# Side-chain choices in a minibinder for shikimate kinase

The target was shikimate kinase from Lentisphaerota, an enzyme that phosphorylates shikimate on the route to aromatic amino acids. The site spanned several helices and loops, mixing charged side chains with nonpolar patches and exposed backbone.

Target sequence, possibly a single domain: MKTSSRKNITLCGIKHAGKTSAAKALSALTGMPFADSDDALKELYCKETGTDLTVRAIFQTLGESGFRQLEVRALRDLFSGNECMIIALGGGVLSNPFLTEEDRKNFGFLCCLDVQDEVAYQRIIQNGLPPFLKDKPDPFQALCEMNRSRREMFREYADFIVEIGDAGEATPEKTAEKILAAYEENK

Starting minibinder, 65 residues: SKEEELRRMVEEFYEIFQEFFRLYAEAKKAGDDKEAKRVKNRFRGFVDNLEEEYLDEFLEYFEKQ

Predicted structure:
């Protein structure tokens, strides 16, 4: 009986949770290769069309349904590859309606980076208040409400949750160490 | 035209909504209330992600059709 199987480490969480930097730090710590789901999506688009676009431009070109279907196909390409890897998920991946239970099994050890709303807010507004918050009477409260429901979704699927409360003390390296410790305990 | 843009937006949401409805209906048919709740949470997460990351691109997609 052939028993080899892939056991990936996959990071999810809200935008600005630091998924990519934590994934890169974890890659450096473990020697496992790193992939970002948005980069995989861009690569697949370029392979199929010959056109090198940003993720936002691809969304604008394909529309919501086309983008979400491409997103899942790009993940499946990652899963069809070689050895275990570290995957940073785009913020919409877990809510993607085309993502199947079989796709989710291939995430392996799914870790949610749960950043405090204050930290997320400060990261979001570094370049000015974004459009989705600009016309809200209380932008911080609006973000908190949005993140509450998304956290519920992430917590339903995650095997482990890393709580990130102080951006000044929460380095990607420290986050990666917590993830690795949890991964080793749940192997 | 603006009417054509609106119709395309409705058709795009219809396709996505059908997929979420299918998933929800399957969970309810199976009596899996936990999965039905998960599908609802995924739908909310979908709407939030669209608003947060891609709202302008979503609207501009229809302007260029």
């Amino acid at each position: 009986m052939k028993t080899s199987s892939r056991k990936n480490i996959t990071l999810c969480g809200i935008k600005h949770a630091g998924k990519t930097s934590a994934a890169k730090a974890l890659s450096a710590l473990t020697g496992m290769p790193f992939a970002d789901s948005d980069d995989a999506l861009k690569e697949l688009y370029c392979k199929e069309t010959g056109t090198d676009l940003t993720v936002r431009a691809i969304f604008q070109t394909l529309g919501e349904s086309g983008f979400r279907q491409l997103e899942v196909r790009a993940l499946r390409d990652l899963f069809s590859g070689n050895e275990c890897m570290i995957i940073a998920l785009g913020g919409g991946v877990l809510s993607n309606p085309f993502l199947t239970e079989e796709d989710r099994k291939n995430f392996g050890f799914l870790c949610c980076l749960d950043v405090q709303d204050e930290v997320a807010y400060q990261r979001i507004i570094q370049n000015g208040l974004p459009p989705f918050l600009k016309d809200k009477p209380d932008p911080f409260q609006a973000l908190c409400e949005m993140n509450r429901s998304r956290r519920e979704m992430f917590r339903e699927y995650a095997d482990f949750i890393v709580e990130i409360g102080d951006a000044g003390e929460a380095t990607p390296e420290k986050t990666a160490e917590k993830i690795l410790a949890a991964y080793e305990e749940n192997k | 035209s603006k009417e054509e843009e609106l119709r395309r937006m409705v058709e795009e949401f219809y396709e996505i909504f059908q997929e979420f409805f299918r998933l929800y209906a399957e969970a309810k048919k199976a009596g899996d209330d936990k999965e039905a709740k998960r599908v609802k949470n995924r739908f909310r997460g979908f709407v939030d992600n669209l608003e947060e990351e891609y709202l302008d691109e979503f609207l501009e997609y229809f302007e260029k059709q």

All structures and outcomes here were predicted by a model, with no experimental test. Each variant was built from the current lead, initially the starting design, and compared with it. Substituted positions belong to the binder, and their contact partners to the target.

## The two binder helices

Phe46→Tyr + Glu51→His was computed to be unfavorable. In helix 2, Phe46 had rested against target Glu64, and Glu51 had formed a salt bridge with Lys136. Histidine, usually neutral, would replace that charge poorly, but the variant could not be placed reliably enough to tell.

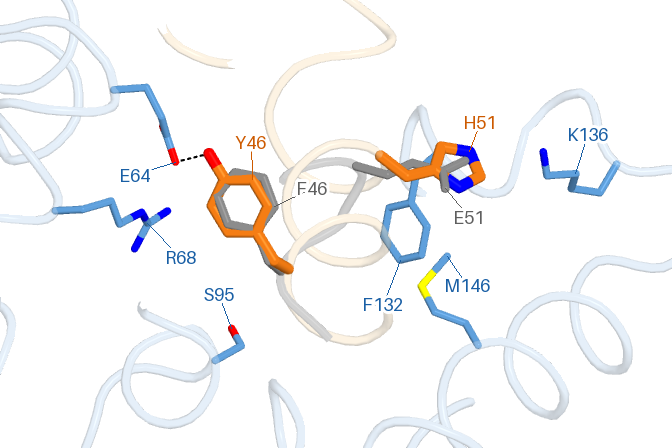
Phe46→Tyr + Glu51→His near target Glu64 and Lys136, with old side chains gray, new ones orange and target residues blue. Dashes in these pictures mark polar contacts in a single prediction; the description keeps to bonds found in a majority of the models.

Glu12→Gln + Ile16→Val + Asp48→Asn was predicted to strengthen binding and became the current lead. In helix 1, Gln12 hydrogen-bonded to the backbone of target Ser65 and Gly66, where glutamate had used Glu64 and Ser65. Val16 retained isoleucine's contacts except Phe98. In helix 2, Asn48 added a hydrogen bond to the Met146 backbone. Amides can donate as well as accept hydrogen bonds, which may have helped, although no substitution was tested alone.

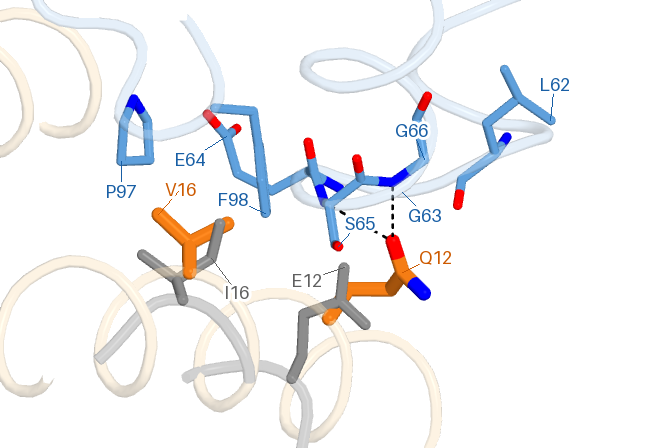
Glu12→Gln + Ile16→Val beside target Gly63 to Gly66, Pro97 and Phe98.

Phe13→Tyr + Phe20→Leu + Asn41→Val came out far behind in the prediction. The helix 1 phenylalanines had touched target Glu64 and Pro97, respectively, and Asn41 in helix 2 had touched Glu152. With the variant's position uncertain, the cause remained open.

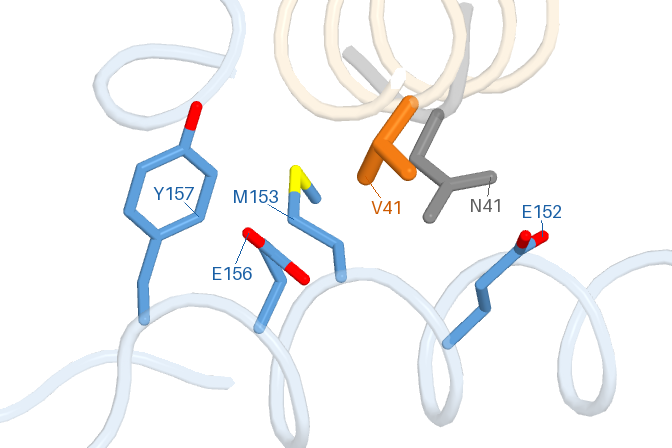
Asn41→Val near target Glu152, Met153 and Glu156.

## Charged and polar residues of helix 2

Arg42→Gln + Glu53→Asp was computed to be favorable, and both substitutions were carried forward. Arg42 had hydrogen-bonded to target Tyr157 but sat near the positive Arg104. Neutral Gln42 instead bonded to the backbone of Leu94 and Asn96, while binder Arg38 took over the Tyr157 bond, itself nearing Arg104. Asp53 preserved a salt bridge to Lys15. The backbone bonds plausibly contributed to the gain.

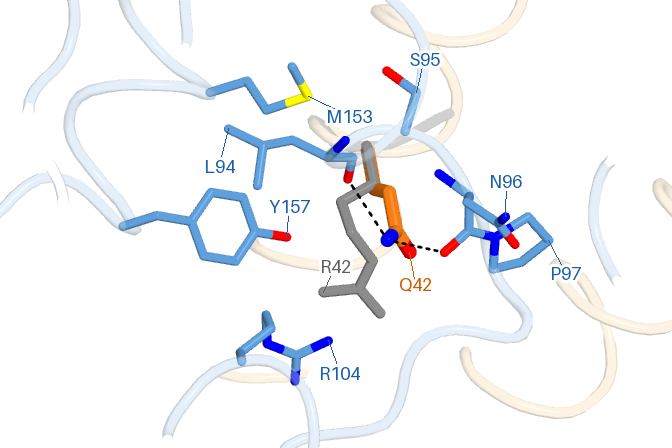
Arg42→Gln among target Leu94, Asn96, Arg104 and Tyr157.

Arg38→Leu + Arg44→Gln + Glu51→Ser was much less likely to bind, by the model, and yielded no dependable structure. Leucine could not reproduce Arg38's hydrogen bond to target Tyr157, nor serine Glu51's salt bridge to Lys136. Arg44 had only grazed Ser149.

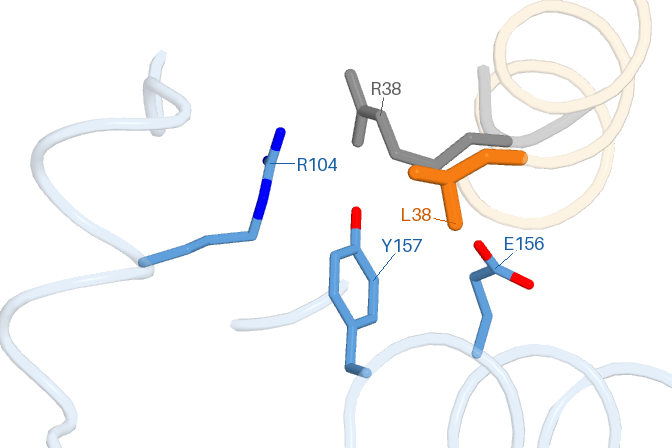
Arg38→Leu near target Arg104, Glu156 and Tyr157.

Phe20→Tyr + Glu52→Lys was predicted to weaken binding sharply. The first substitution added a hydroxyl to the ring touching target Pro97; the second reversed a charge that had paired with Arg150, beside Phe132. Either could have been disruptive, and the modelled complex was too uncertain to distinguish them.

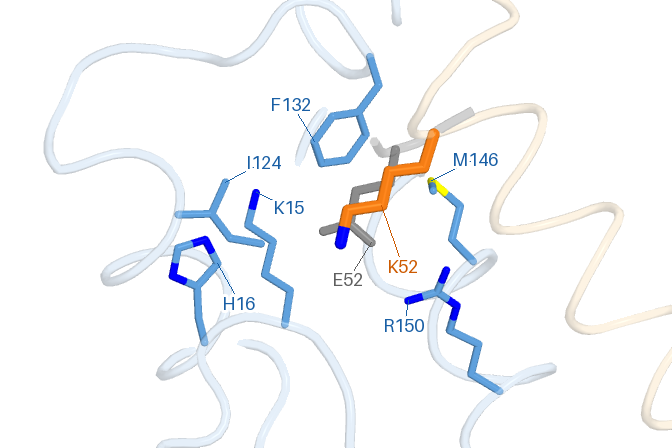
Glu52→Lys near target Phe132 and Arg150.

## The middle and far end of helix 2

Leu50→Lys + Tyr54→Leu came out behind in the prediction. Leu50 had made no consistent contact, whereas lysine paired with target Glu64 but approached the positive Arg68. Leu54 lost tyrosine's contact with Phe59, and binder Asp53 lost its bridge to Lys15. The new ion pair apparently did not cover these costs.

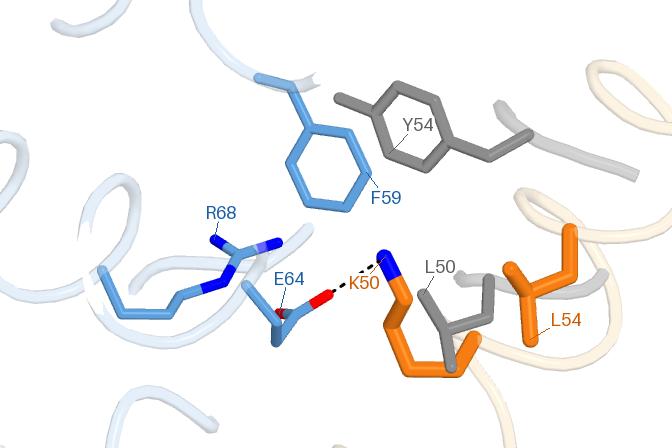
Leu50→Lys + Tyr54→Leu near target Phe59, Glu64 and Arg68.

Glu15→Ile + Asn41→Val + Gly45→Val was more likely to bind, by the model, and became the current lead. Ile15, in helix 1, gave up a hydrogen bond to target Ser65 but stayed against it. Asn41 and Gly45 had only skimmed the target; Val41 now met Glu152 and Met153, and Val45 met Ser95, Ser149, Arg150 and Met153. Filling this space with small nonpolar groups probably helped. Val41 had also appeared in an unfavorable variant, so its effect could not be read from either combination alone.

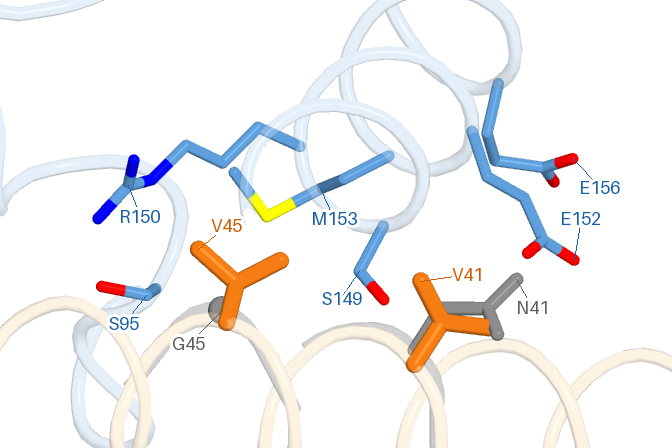
Gly45→Val + Asn41→Val beside target Ser95, Ser149, Arg150, Glu152 and Met153.

Phe46→Leu + Glu52→Arg + Glu57→Thr was computed to be unfavorable. Leu46 scarcely reached target Glu64, and Thr57 lost glutamate's salt bridge to target Arg56. Arg52 lay against Phe132 and Met146 but turned the attraction to Arg150 into a likely repulsion.

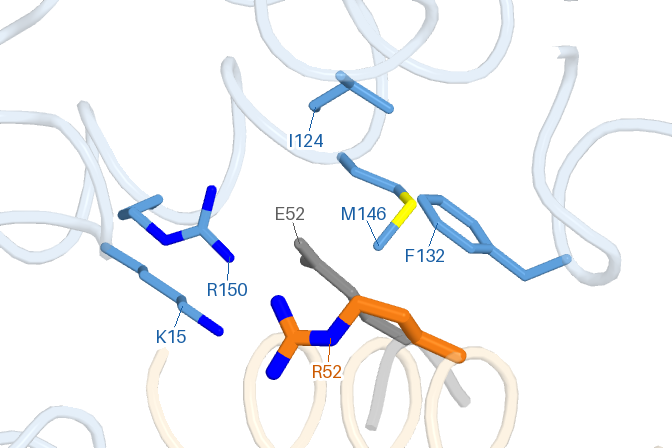
Glu52→Arg near target Phe132, Met146 and Arg150.

## Around target Pro97 and Arg150

Phe20→Leu + Asn49→Asp was predicted to weaken binding greatly. Leu20 still touched target Pro97, and Asp49 converted a hydrogen bond with Arg150 into a salt bridge. Binder Gln42 shifted a backbone bond from Leu94 to Ser95. These contacts did not explain so large a decline.

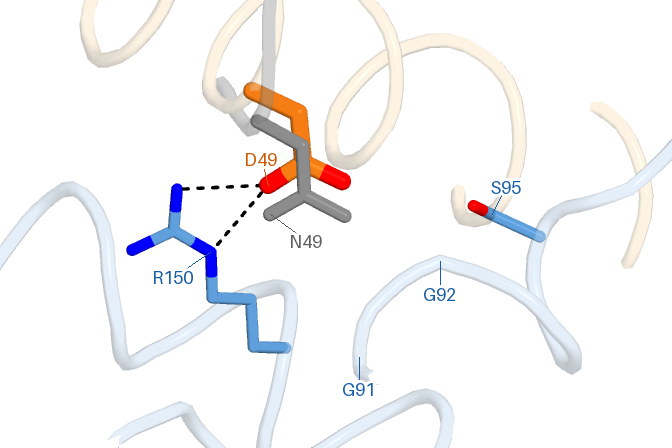
Asn49→Asp near target Ser95 and Arg150.

Val45→Phe + Glu52→Ala + Asp56→Glu came out behind in the prediction. Phe45 kept valine's partners except target Ser149, so its bulk reached nothing new. Ala52 lost Phe132 and Arg150, Glu56 lost aspartate's contact with Pro131, and binder Asn48 separated from Met146.

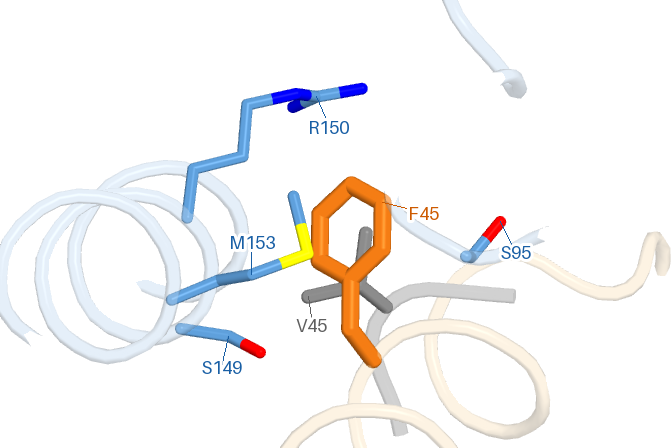
Val45→Phe among target Ser95, Ser149, Arg150 and Met153.

Glu19→Lys + Glu52→Lys + Glu57→Asn was less likely to bind, by the model. Lys19, in helix 1, remained against target Pro97 and Phe98. Lys52 exchanged Phe132 and Arg150 for a salt bridge with Asp135, while Asn57 lost the bridge to target Arg56. The original ion pairs seemed the better fit.

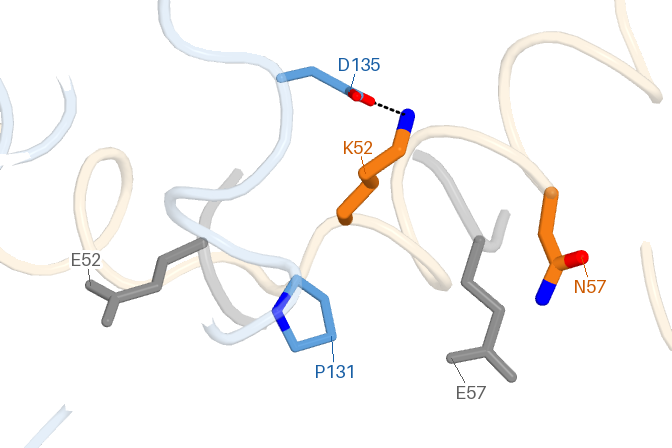
Glu52→Lys + Glu57→Asn with target Pro131 and Asp135, the old binder overlaid on the new pose.

## Nonpolar contacts and the residues around them

Arg38→Phe + Asn49→Arg + Tyr54→Glu was computed to be strongly unfavorable. Phe38 touched target Arg104 and Tyr157 but lacked arginine's hydrogen bond. Arg49 left Arg150 to pair with Glu64, close to the like-charged Arg68, and Glu54 lost Phe59. Backbone bonds from binder Gln42 to Asn96 and from Asn48 to Met146 also disappeared, suggesting a broad disturbance.

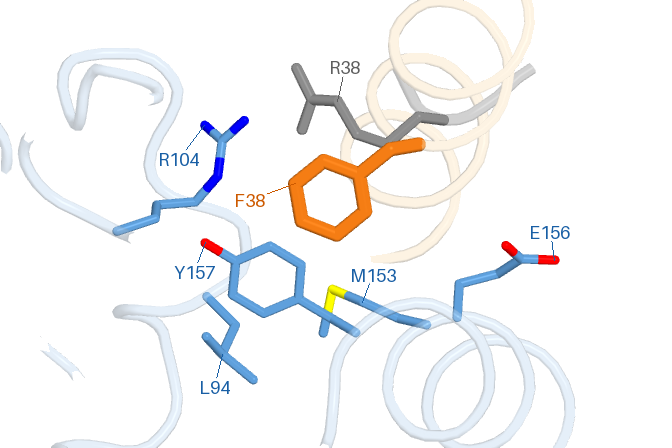
Arg38→Phe near target Arg104 and Tyr157.

Phe20→Val + Asp53→Gly was much less likely to bind, by the model. Val20 still reached target Pro97, though with less surface to offer than a ring. Gly53 lost the Lys15 salt bridge, and glycine's flexibility may also have loosened helix 2.

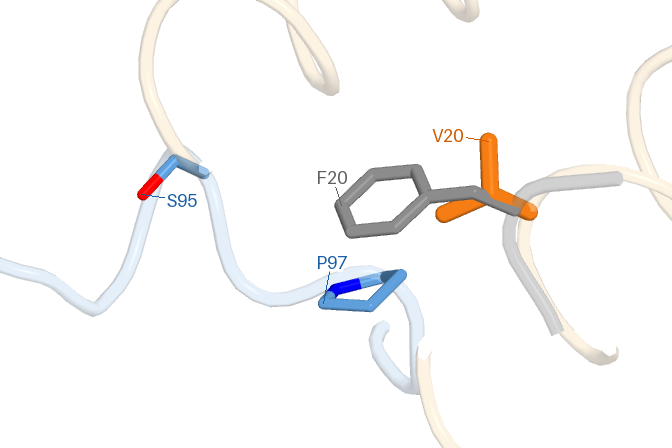
Phe20→Val beside target Ser95 and Pro97.

Gln12→Phe + Phe13→Ile + Arg38→Glu fell far behind in the prediction, with no trustworthy placement. Phenylalanine could not supply Gln12's side-chain hydrogen bonds to the backbone of target Ser65 and Gly66. The variant also removed the ring touching Glu64 and the arginine bonded to Tyr157.

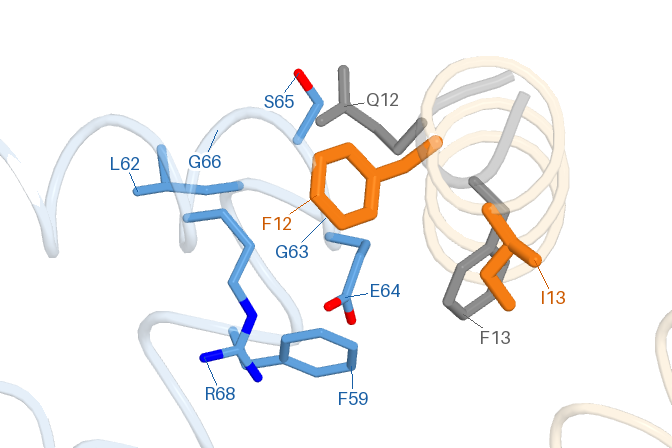
Gln12→Phe + Phe13→Ile near target Gly63 to Gly66, the variant overlaid on the earlier design's pose.

## Hydrogen-bonding positions and helix geometry

Lys37→Tyr + Gln42→Tyr + Glu52→Gln was predicted to weaken binding markedly. Tyr37 and Gln52 kept their respective partners, target Glu152 and Arg150, but as hydrogen bonds rather than salt bridges. Tyr42 bonded to Arg104 and Tyr157 and touched Met153, giving up the Leu94 and Asn96 backbone. Its wider reach apparently did not compensate for the lost backbone bonds and charge pairs.

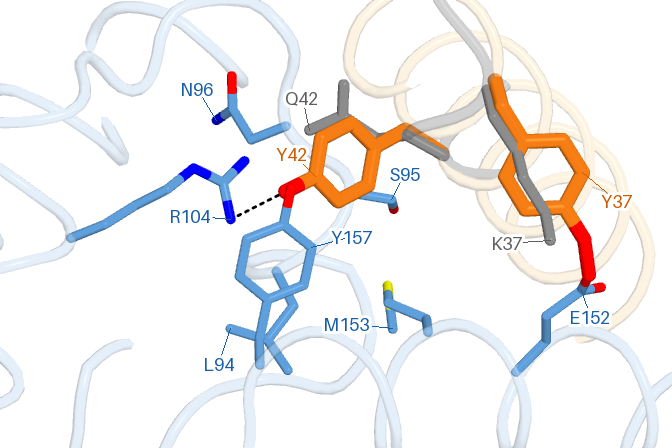
Gln42→Tyr + Lys37→Tyr near target Leu94, Asn96, Arg104, Glu152 and Tyr157.

Val16→Pro + Glu19→Tyr + Asn48→Ser was computed to be highly unfavorable. Val16 had touched target Glu64, Ser65 and Pro97, Glu19 had lain against Pro97 and Phe98, and Asn48 had bonded to Met146. Proline lacks the backbone NH that a helix needs and may have distorted helix 1, though no reliable structure emerged to show this.

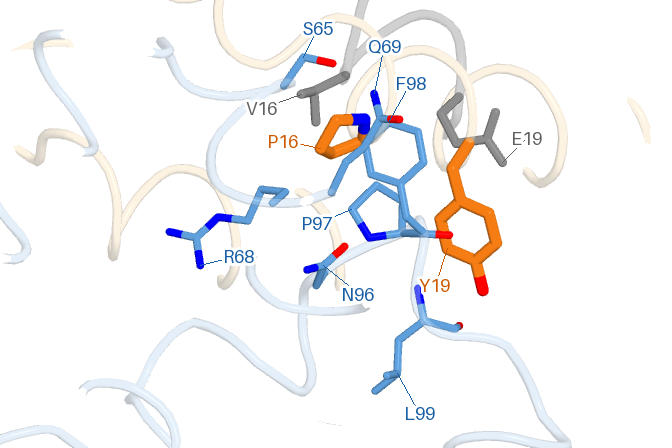
Val16→Pro + Glu19→Tyr near target Ser65, Pro97 and Phe98, the variant overlaid on the earlier design's pose.

Lys40→Phe + Phe46→Val + Asp56→Ile came out behind in the prediction. Neither residue at position 40 engaged the target consistently. Val46 lost target Glu64 and only brushed Ser95, and Ile56 lost Pro131. Binder Lys37 and Arg38 also moved from Glu152 and Tyr157 to Glu156. Greater hydrophobicity at positions 40 and 56 thus bought no contact.

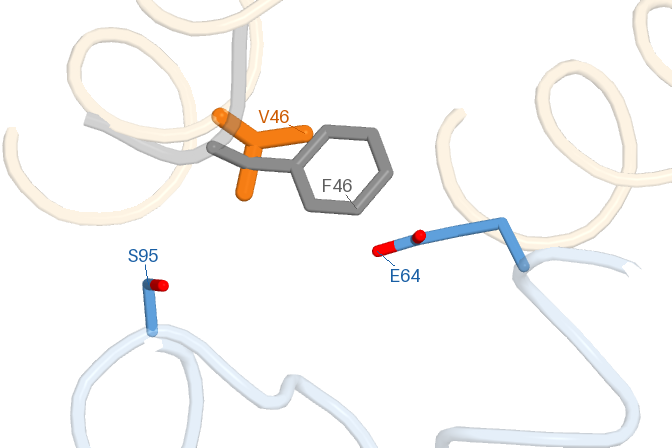
Phe46→Val near target Glu64 and Ser95.

## What the target wants from a binder

The best design combined Glu12→Gln + Glu15→Ile + Ile16→Val + Asn41→Val + Arg42→Gln + Gly45→Val + Asp48→Asn + Glu53→Asp. It came out far ahead of the starting design in the prediction, with a confidently modelled interface.

Final sequence: SKEEELRRMVEQFYIVFQEFFRLYAEAKKAGDDKEAKRVKVQFRVFVNNLEEDYLDEFLEYFEKQ

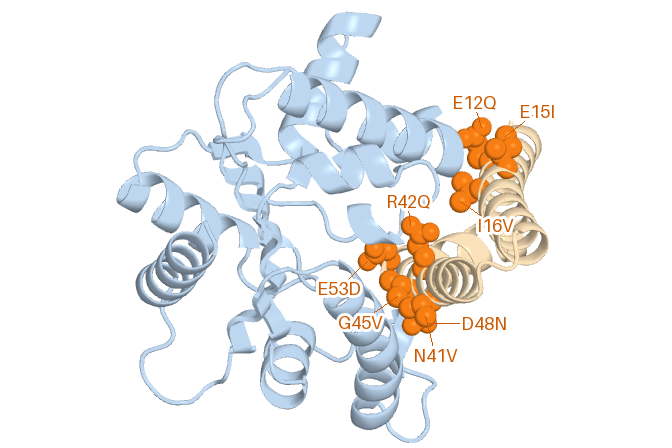
The final complex, with the target pale blue, the binder pale orange and side chains that differ from the start as orange spheres.

Because substitutions always came in groups, preferences at single positions remained inferences. The predictions favored neutral amides facing target backbone: binder Gln12 at Ser65 and Gly66, Gln42 at Leu94 and Asn96, and Asn48 at Met146. They also favored compact nonpolar side chains, with Val41 and Val45 around target Met153, and Ile15 and Val16 beside Ser65.

The favored design kept binder Phe13 and Phe46 against target Glu64, Phe20 against Pro97, and Tyr54 against Phe59. Its acidic residues at 51, 52, 53 and 57 paired with target Lys136, Arg150, Lys15 and Arg56, respectively, while binder Lys37 paired with Glu152. Binder Arg38 bonded to Tyr157, and Asn49 to Arg150.

Every variant that replaced Phe20 or Arg38 was computed to be strongly unfavorable, and every replacement of Glu52 belonged to a variant that fell behind. The predictions also argued against shrinking the aromatic contacts, putting proline or glycine into the helices, and gaining a new salt bridge at the expense of established interactions.